Student: A cysteine sits on a helix in the site this nanobody is modelled against, on a PaaI family thioesterase from Betaproteobacteria.

The target sequence is MINTPEAFEHLLDQSPYARTIGMKIQLTDGQLEFYLPFAPHNIGNDQMPALHGGLIGGFMEMAAIMHMVCIQDDAKTPKTVDFSIDYLRPGFARDLYAACSVTKHGKQVANVQVTAWQESPDKPVAIARAHLLLD

The starting nanobody is QVQLQESGGGLVQAGGSLRLSCAASGTIDRVIFYGWYRQAPGKEREFVAAIFKDGSTLYADSVKGRFTISRDNAKNTVYLQMNSLKPEDTAVYYCAVLKVVGEDYRIYMYWGQGTQVTVSS

In silico complex, binder last:
């Protein structure tokens, strides 16, 4: 299957944090999905058997940013103005996925909802809302 | 809604050069990248080069230093300059565009019909 993995790795290279946590991007039926593959060395040697809330939050914030990098016309990287997260279920030491829904796309600001899950998006580990400055 | 038409393929001796063109028409907005892919007989289609909306470029290792992707935004045309061609470069070359479609921000890849490049030894 041709999923253009080289192109997504190129986009991720624009963010040192995305590379540090080992974030990946894939397309499923025209939807961007972000994921953290489970691998002990990708998170460093001090990561827990369960995913730390800070990692989940950082991943979800980066997913919102990268989603807007992919879909906006401008090449500028959005900046986070506000980020709130509801942790709903424990995150275990397994692959973590996220997808974004743009709830508002204005000229200067975007509101993005992020859903993170491990087994099913219907049973999220967390839901977050990002308010991004586009210019 | 996007149509891509490749041109510039042909037969060339090893060491020679070709310039491929890809004219894009229809709705050409919200592009993530333009790319070139190729498929040799009996092989899977493989990535060759891409140019992103910010102008940055990406090349497969097998073509770095020999191929150059560029675009002319005024003409909605993407080019692949292929230098120092080798018989291993023989393939059908496809232009592709990855773009955002619709108000639900779906993302689709569109393909041209391909142009043959044959490099004789």
């Amino acid at each position: 299957m041709i999923n253009t993995p080289e192109a997504f790795e190129h986009l991720l290279d624009q963010s040192p944090y995305a590379r540090t946590i080992g974030m990946k991007i894939q397309l499923t039926d025209g939807q961007l999905e972000f994921y953290l593959p489970f691998a002990p060395h990708n998170i460093g040697n001090d990561q827990m058997p369960a995913l730390h809330g800070g990692l989940i939050g950082g991943f979800m914030e980066m997913a919102a940013i990268m989603h807007m990098v992919c879909i906006q016309d401008d090449a500028k990287t959005p900046k986070t103005v506000d980020f709130s997260i509801d942790y709903l279920r424990p995150g275990f030491a397994r692959d973590l996925y996220a997808a974004c829904s743009v709830t508002k796309h204005g000229k200067q600001v975007a509101n993005v909802q992020v859903t993170a899950w491990q087994e099913s998006p219907d049973k999220p580990v967390a839901i977050a809302r990002a308010h991004l400055l586009l210019d | 809604q996007v149509q891509l038409q490749e041109s510039g393929g042909g037969l060339v001796q090893a060491g020679g050069s070709l310039r491929l063109s890809c004219a894009a028409s229809g709705t050409i907005d919200r592009v993530i990248f333009y790319g070139w892919y190729r498929q040799a007989p009996g092989k899977e289609r493989e990535f060759v080069a891409a140019i992103f909306k910010d102008g940055s470029t990406l090349y497969a290792d097998s073509v770095k230093g020999r191929f150059t992707i560029s675009r002319d935004n005024a003409k909605n045309t993407v080019y692949l300059q292929m230098n120092s061609l080798k018989p291993e470069d023989t393939a059908v070359y496809y232009c592709a565009v990855l773009k955002v479609v619709g108000e639900d921000y779906r993302i689709y890849m569109y393909w041209g019909q391909g142009t043959q490049v044959t490099v004789s030894s």

How should I read the mutations?

Tutor: Each step is compared with the working design, the best one so far. Structures and binding effects alike are computed rather than measured, and they may be mistaken. Numbering runs sequentially along each chain, with no antibody scheme.

Student: The first step is F52Y in CDR2, where the phenylalanine lies against target A7, H10 and L11. What happens?

Tutor: Predicted binding is much weaker, and F52 stays. The variant has no reliable placement, but the added hydroxyl may be hard to accommodate against this largely nonpolar patch.

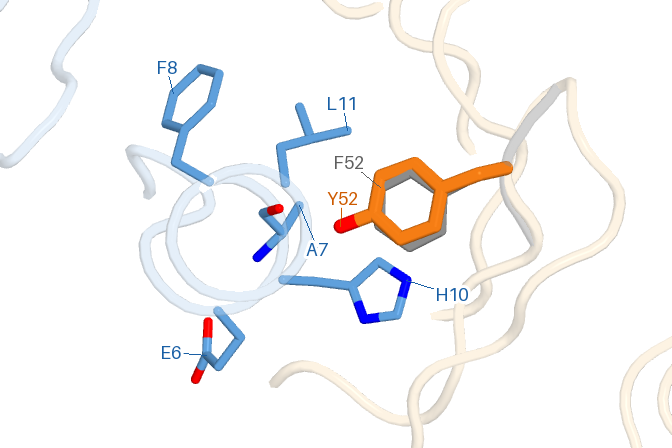
F52Y is overlaid on the earlier pose, with the old side chain gray, the new one orange, and target E6, A7, F8, H10 and L11 blue. The close-ups each come from a single predicted structure, whose polar contacts are dashed; the description keeps to bonds found in a majority of the models.

Student: V100 in CDR3 touches target I71. What about V100T?

Tutor: The predicted effect is negative, so valine remains. No dependable pose emerges. Threonine has nearly the shape of valine, which suggests that the cost comes from putting a polar group beside a hydrocarbon side chain.

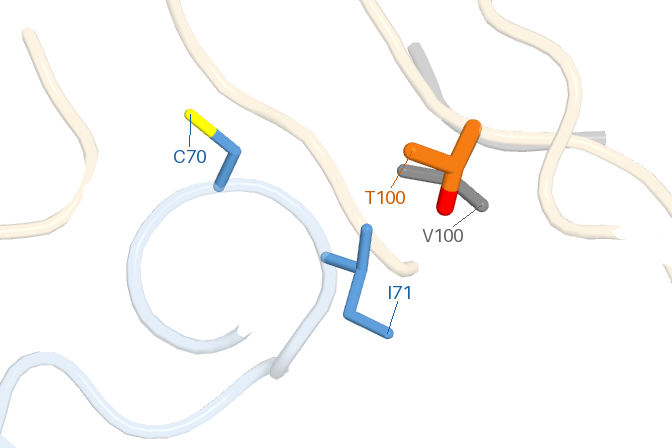
V100T is shown with target C70 and I71.

Student: How does F52W+L58V fare? In CDR2, F52 meets target A7, H10 and L11, while L58 rests on target E6.

Tutor: The pair is computed to be favorable and enters the working design. W52 hydrogen-bonds to the backbone of target A7 and lies against F8 and H10, while V58 also meets H10. Tryptophan offers a broad ring with an NH donor, which may suit this helix, though neither mutation can take the credit alone.

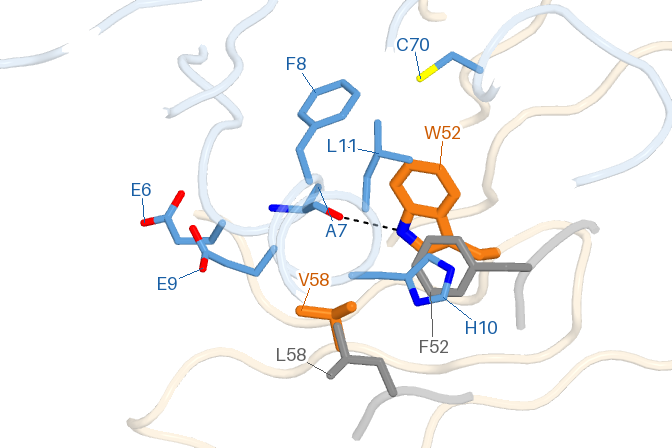
F52W+L58V is shown with target E6 through L11 and C70.

Student: L98 in CDR3 now touches target F8 and L27. What does L98F do?

Tutor: It is predicted to be very harmful and is dropped. The ring keeps both partners and reaches target L32, but the nanobody shifts, losing a contact with target I2 and hydrogen bonds to V69 and H10. The extra bulk probably disturbs how the whole binder sits.

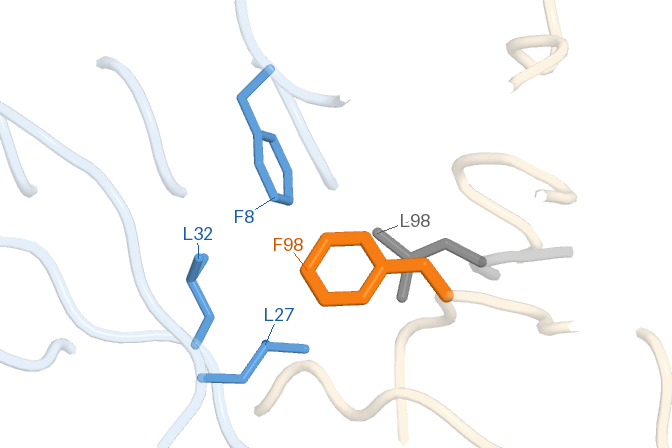
L98F is shown with target F8, L27 and L32.

Student: And V100F, at the valine beside target I71?

Tutor: Predicted binding is far weaker, so V100 stays. With no trustworthy pose, I can only infer that the ring is too large. Being hydrophobic does not seem to be enough here.

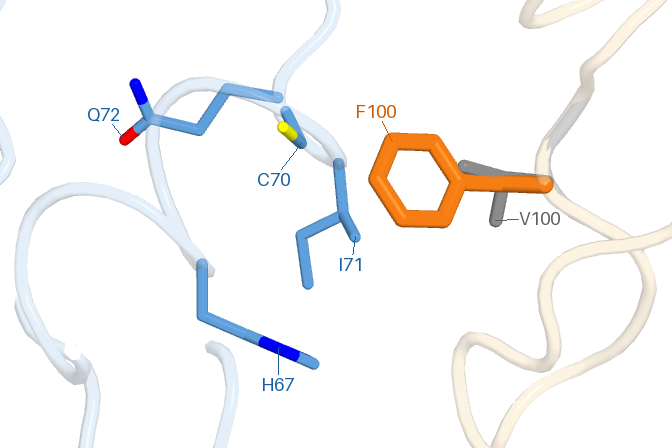
V100F is overlaid on the earlier pose near target H67, C70, I71 and Q72.

Student: Y105 in CDR3 leans on the target's I71 and H105. What comes of Y105E?

Tutor: Predicted binding is much stronger, and E105 is carried forward. It touches target I71, V102 and H105, hydrogen-bonds to that histidine, and bonds through its backbone to target H67. Binder D104 also pairs backbone to backbone with target V102. Removing the bulky ring may let the loop settle against the target strand.

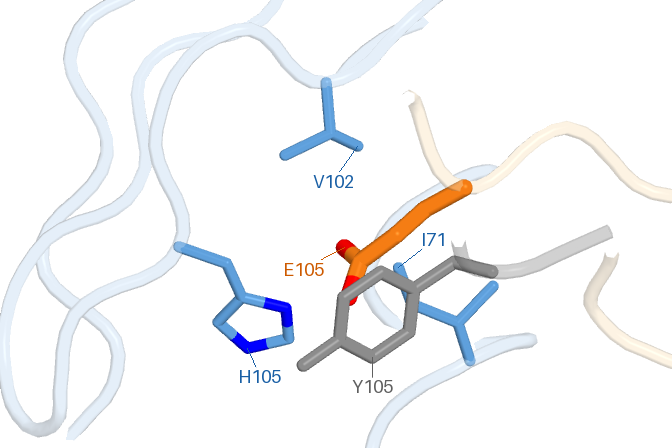
Y105E is shown with target I71, V102 and H105.

Student: What about K53R+D104K? K53 in CDR2 hydrogen-bonds to the backbone of target C70, I71 and Q72, and D104 touches target S101 besides pairing with V102.

Tutor: The combination is computed to be unfavorable, and neither mutation is kept. R53 still bonds to the target backbone, at V69, C70 and Q72, but K104 finds no lasting partner, and binder E105 loses target H67 and V102. A loosened CDR3 could be responsible, although the two effects cannot be separated.

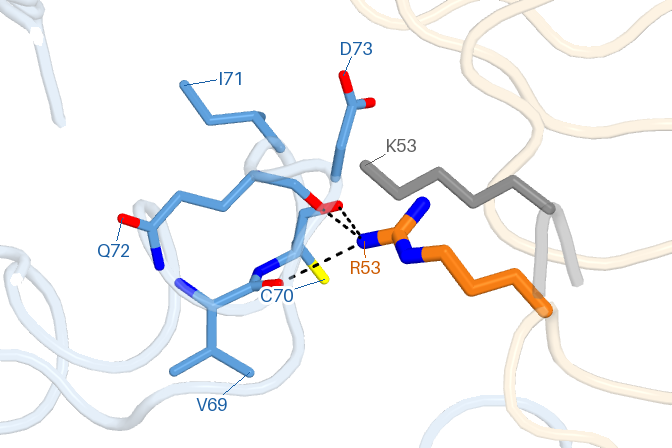
K53R is shown with target V69 through D73.

Student: Y108 in CDR3 lies against target G30 and Q31. How does Y108S turn out?

Tutor: It is predicted to be helpful and joins the working design. Serine itself makes no persistent contact. Elsewhere, binder W52 gains target A7 and C70, and K53 regains its bond to target V69, while D104 loses its strand contacts. Perhaps shedding the ring lets CDR2 sit more snugly.

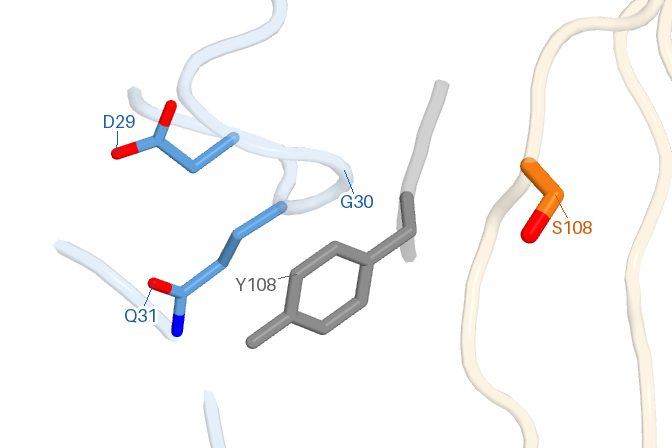
Y108S is shown with target D29, G30 and Q31.

Student: What does L98M do to the leucine next to target F8 and L27?

Tutor: Predicted binding is weaker, so leucine stays. Methionine touches the same residues, and the local contacts therefore explain little. Its greater flexibility may carry a cost, as may the loss of a hydrogen bond from framework Y37 to target T4.

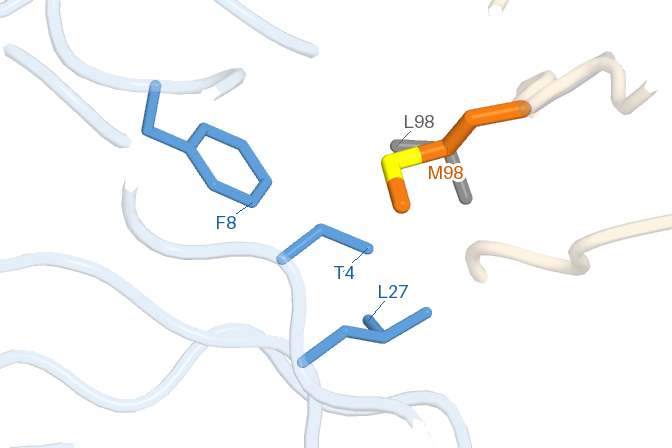
L98M is shown with target T4, F8 and L27.

Student: Binder E105 touches target I71 and H105 and hydrogen-bonds to the latter. What about E105L?

Tutor: It is predicted to be harmless but no real gain, and E105 remains. Leucine fits against target I71, V102 and H105 without the hydrogen bond. This suggests that the earlier gain owes more to replacing tyrosine with something smaller than to adding a charge.

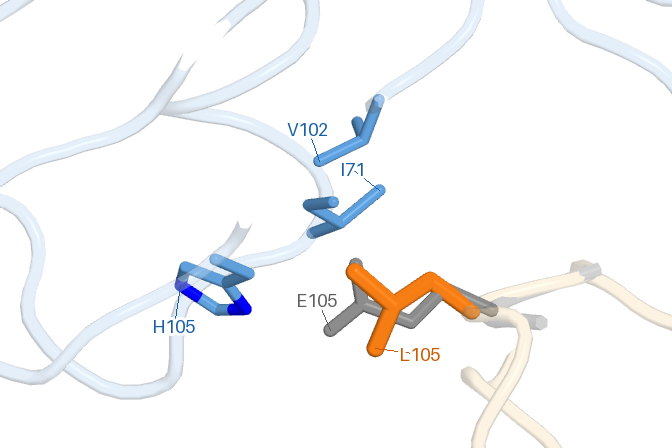
E105L is shown with target I71, V102 and H105.

Student: Next is L98F+I107S. In CDR3, L98 contacts target F8 and L27, and I107 contacts target L32 and I71.

Tutor: The predicted effect is strongly negative, and both are discarded. The complex cannot be modelled with confidence. L98F is already unfavorable alone in an earlier design, so this step says little about the serine.

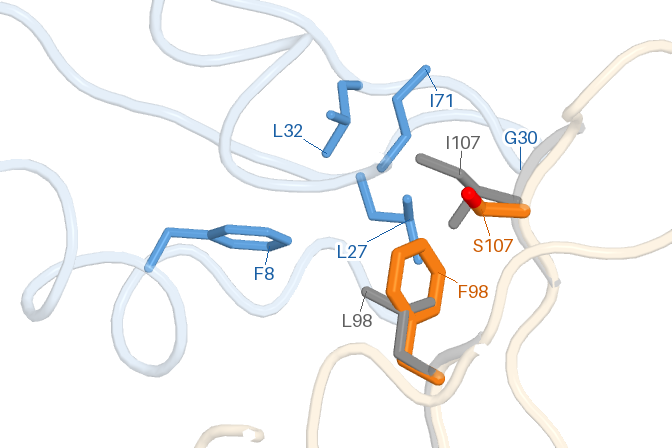
L98F+I107S is overlaid on the earlier pose near target F8, L27, G30, L32 and I71.

Student: Then what about I107D by itself, at that isoleucine beside target L32 and I71?

Tutor: It is computed to be highly unfavorable, so I107 stays. There is no reliable pose to inspect. A carboxylate among these nonpolar side chains would probably give up its surrounding water with nothing to compensate.

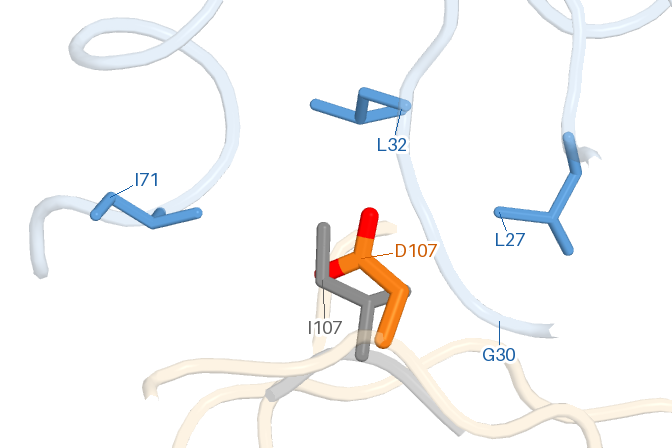
I107D is overlaid on the earlier pose near target L27, G30, L32 and I71.

Student: Binder V58 rests on target H10. What follows from V58A?

Tutor: Weaker binding is predicted, and valine is retained. Alanine touches target A7 instead, so a lone methyl group may be too short to support the histidine.

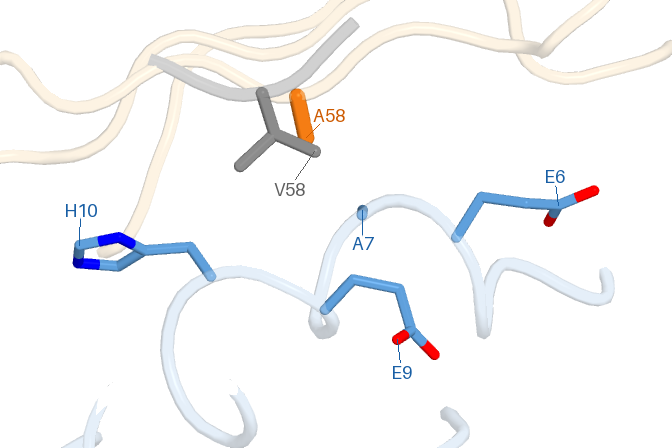
V58A is shown with target E6, A7, E9 and H10.

Student: How about L98V, again at the contact with target F8 and L27?

Tutor: Predicted binding is about the same, and the working design keeps leucine. Valine holds on to target L27 but no longer reaches F8. Taken with phenylalanine and methionine, this suggests that a compact, branched side chain matters more here than the extent of contact.

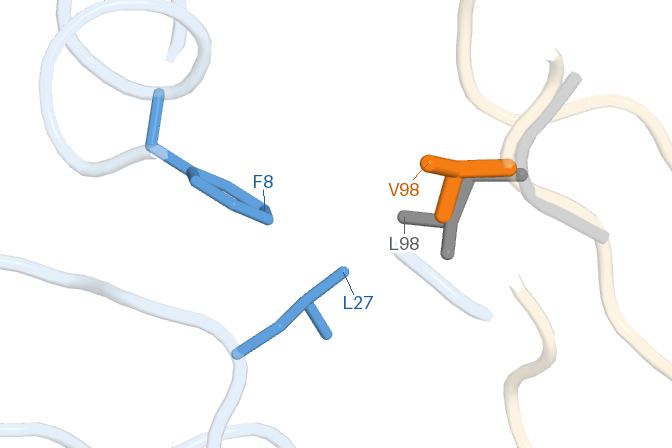
L98V is shown with target F8 and L27.

Student: What does V100Y+E105Q do? Both old residues touch target I71, and E105 also contacts and hydrogen-bonds to target H105.

Tutor: The pair is predicted to be very harmful and is not adopted. Y100 still meets target I71, but Q105 only grazes target Q31 and V102, and framework Y37 loses target I2 and T4. Crowding by the ring would agree with V100F, though glutamine may contribute.

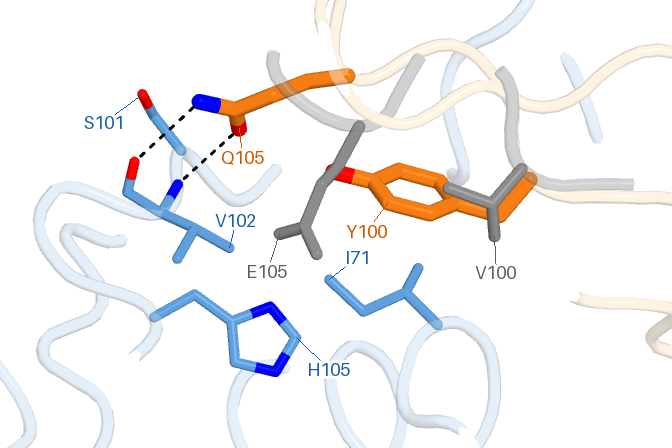
V100Y+E105Q is shown with target I71, S101, V102 and H105.

Student: Binder W52 bonds to the backbone of target A7 and contacts A7, F8, H10, L11 and C70. What about W52Y?

Tutor: Predicted binding is much weaker, so tryptophan stays. Tyrosine keeps the backbone bond but packs only against target H10 and L11. Binder K53 gains a salt bridge to target D73 while losing its bonds to V69 and Q72. Since tyrosine also fares worse than phenylalanine, its hydroxyl may fit poorly here even when it finds a partner.

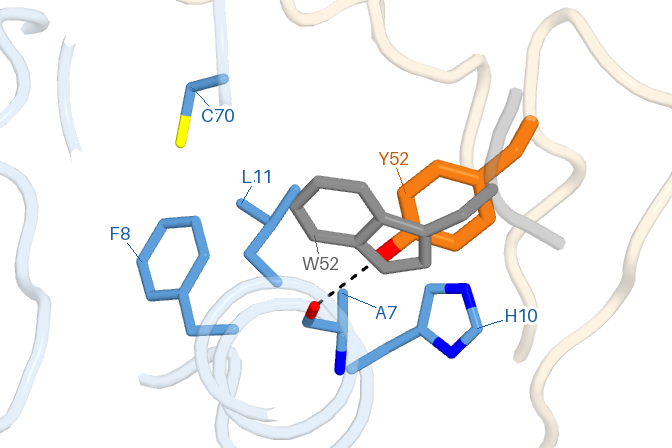
W52Y is shown with target A7, F8, H10, L11 and C70.

Student: F33 in CDR1 sits against target A7 and F8. How does F33L fare?

Tutor: The predicted effect is negative, and F33 is kept. Leucine just brushes target A7, and the bond from binder Y37 to target T4 disappears. The ring's reach and flat face probably cover this helix better.

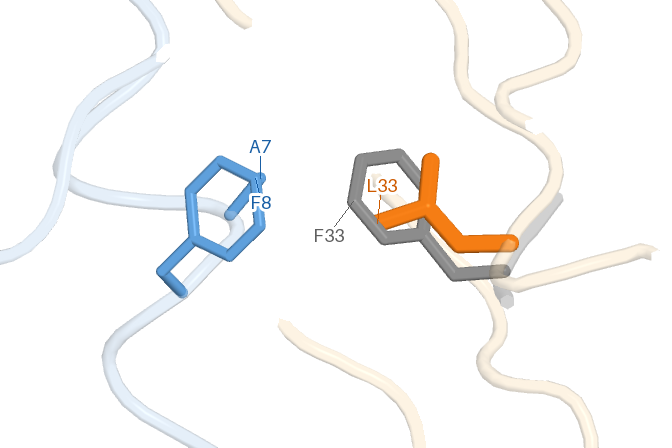
F33L is shown with target A7 and F8.

Student: Which design comes out best overall?

Tutor: The one carrying F52W+L58V+Y105E+Y108S. Its predicted binding is much stronger than that of the starting nanobody, and its interface is modelled with confidence.

Its sequence is QVQLQESGGGLVQAGGSLRLSCAASGTIDRVIFYGWYRQAPGKEREFVAAIWKDGSTVYADSVKGRFTISRDNAKNTVYLQMNSLKPEDTAVYYCAVLKVVGEDERISMYWGQGTQVTVSS

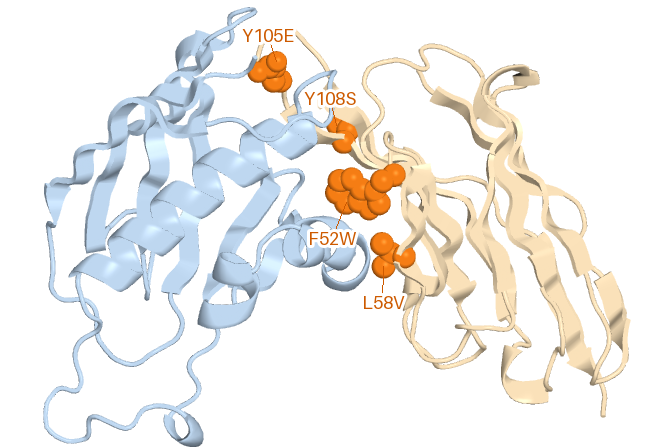
The whole final complex is shown with the target pale blue, the binder pale orange, and the side chains that differ from the start as orange spheres.

Student: So what does this target want from a binder?

Tutor: The predictions favor a closely fitted nonpolar core edged with hydrogen bonds. Against the target helix bearing A7, F8, H10 and L11, they favor tryptophan at binder position 52, phenylalanine at 33, and valine over alanine at 58. Binder K53 bonds to the target backbone around C70, while framework Y37, R45 and F47 cover the target's N-terminal stretch, though no step isolates their contributions.

In CDR3, the predictions favor compact, branched hydrophobic residues: leucine or valine at 98 against target L27, valine at 100 against target I71, and isoleucine at 107 against target L32 and I71. Glutamate and leucine serve about equally at binder position 105, and serine is preferred to tyrosine at 108. They argue against tyrosine at 52, methionine at 98, a polar residue at 100, a negative charge at 107, and aromatic rings at 98, 100 and 105.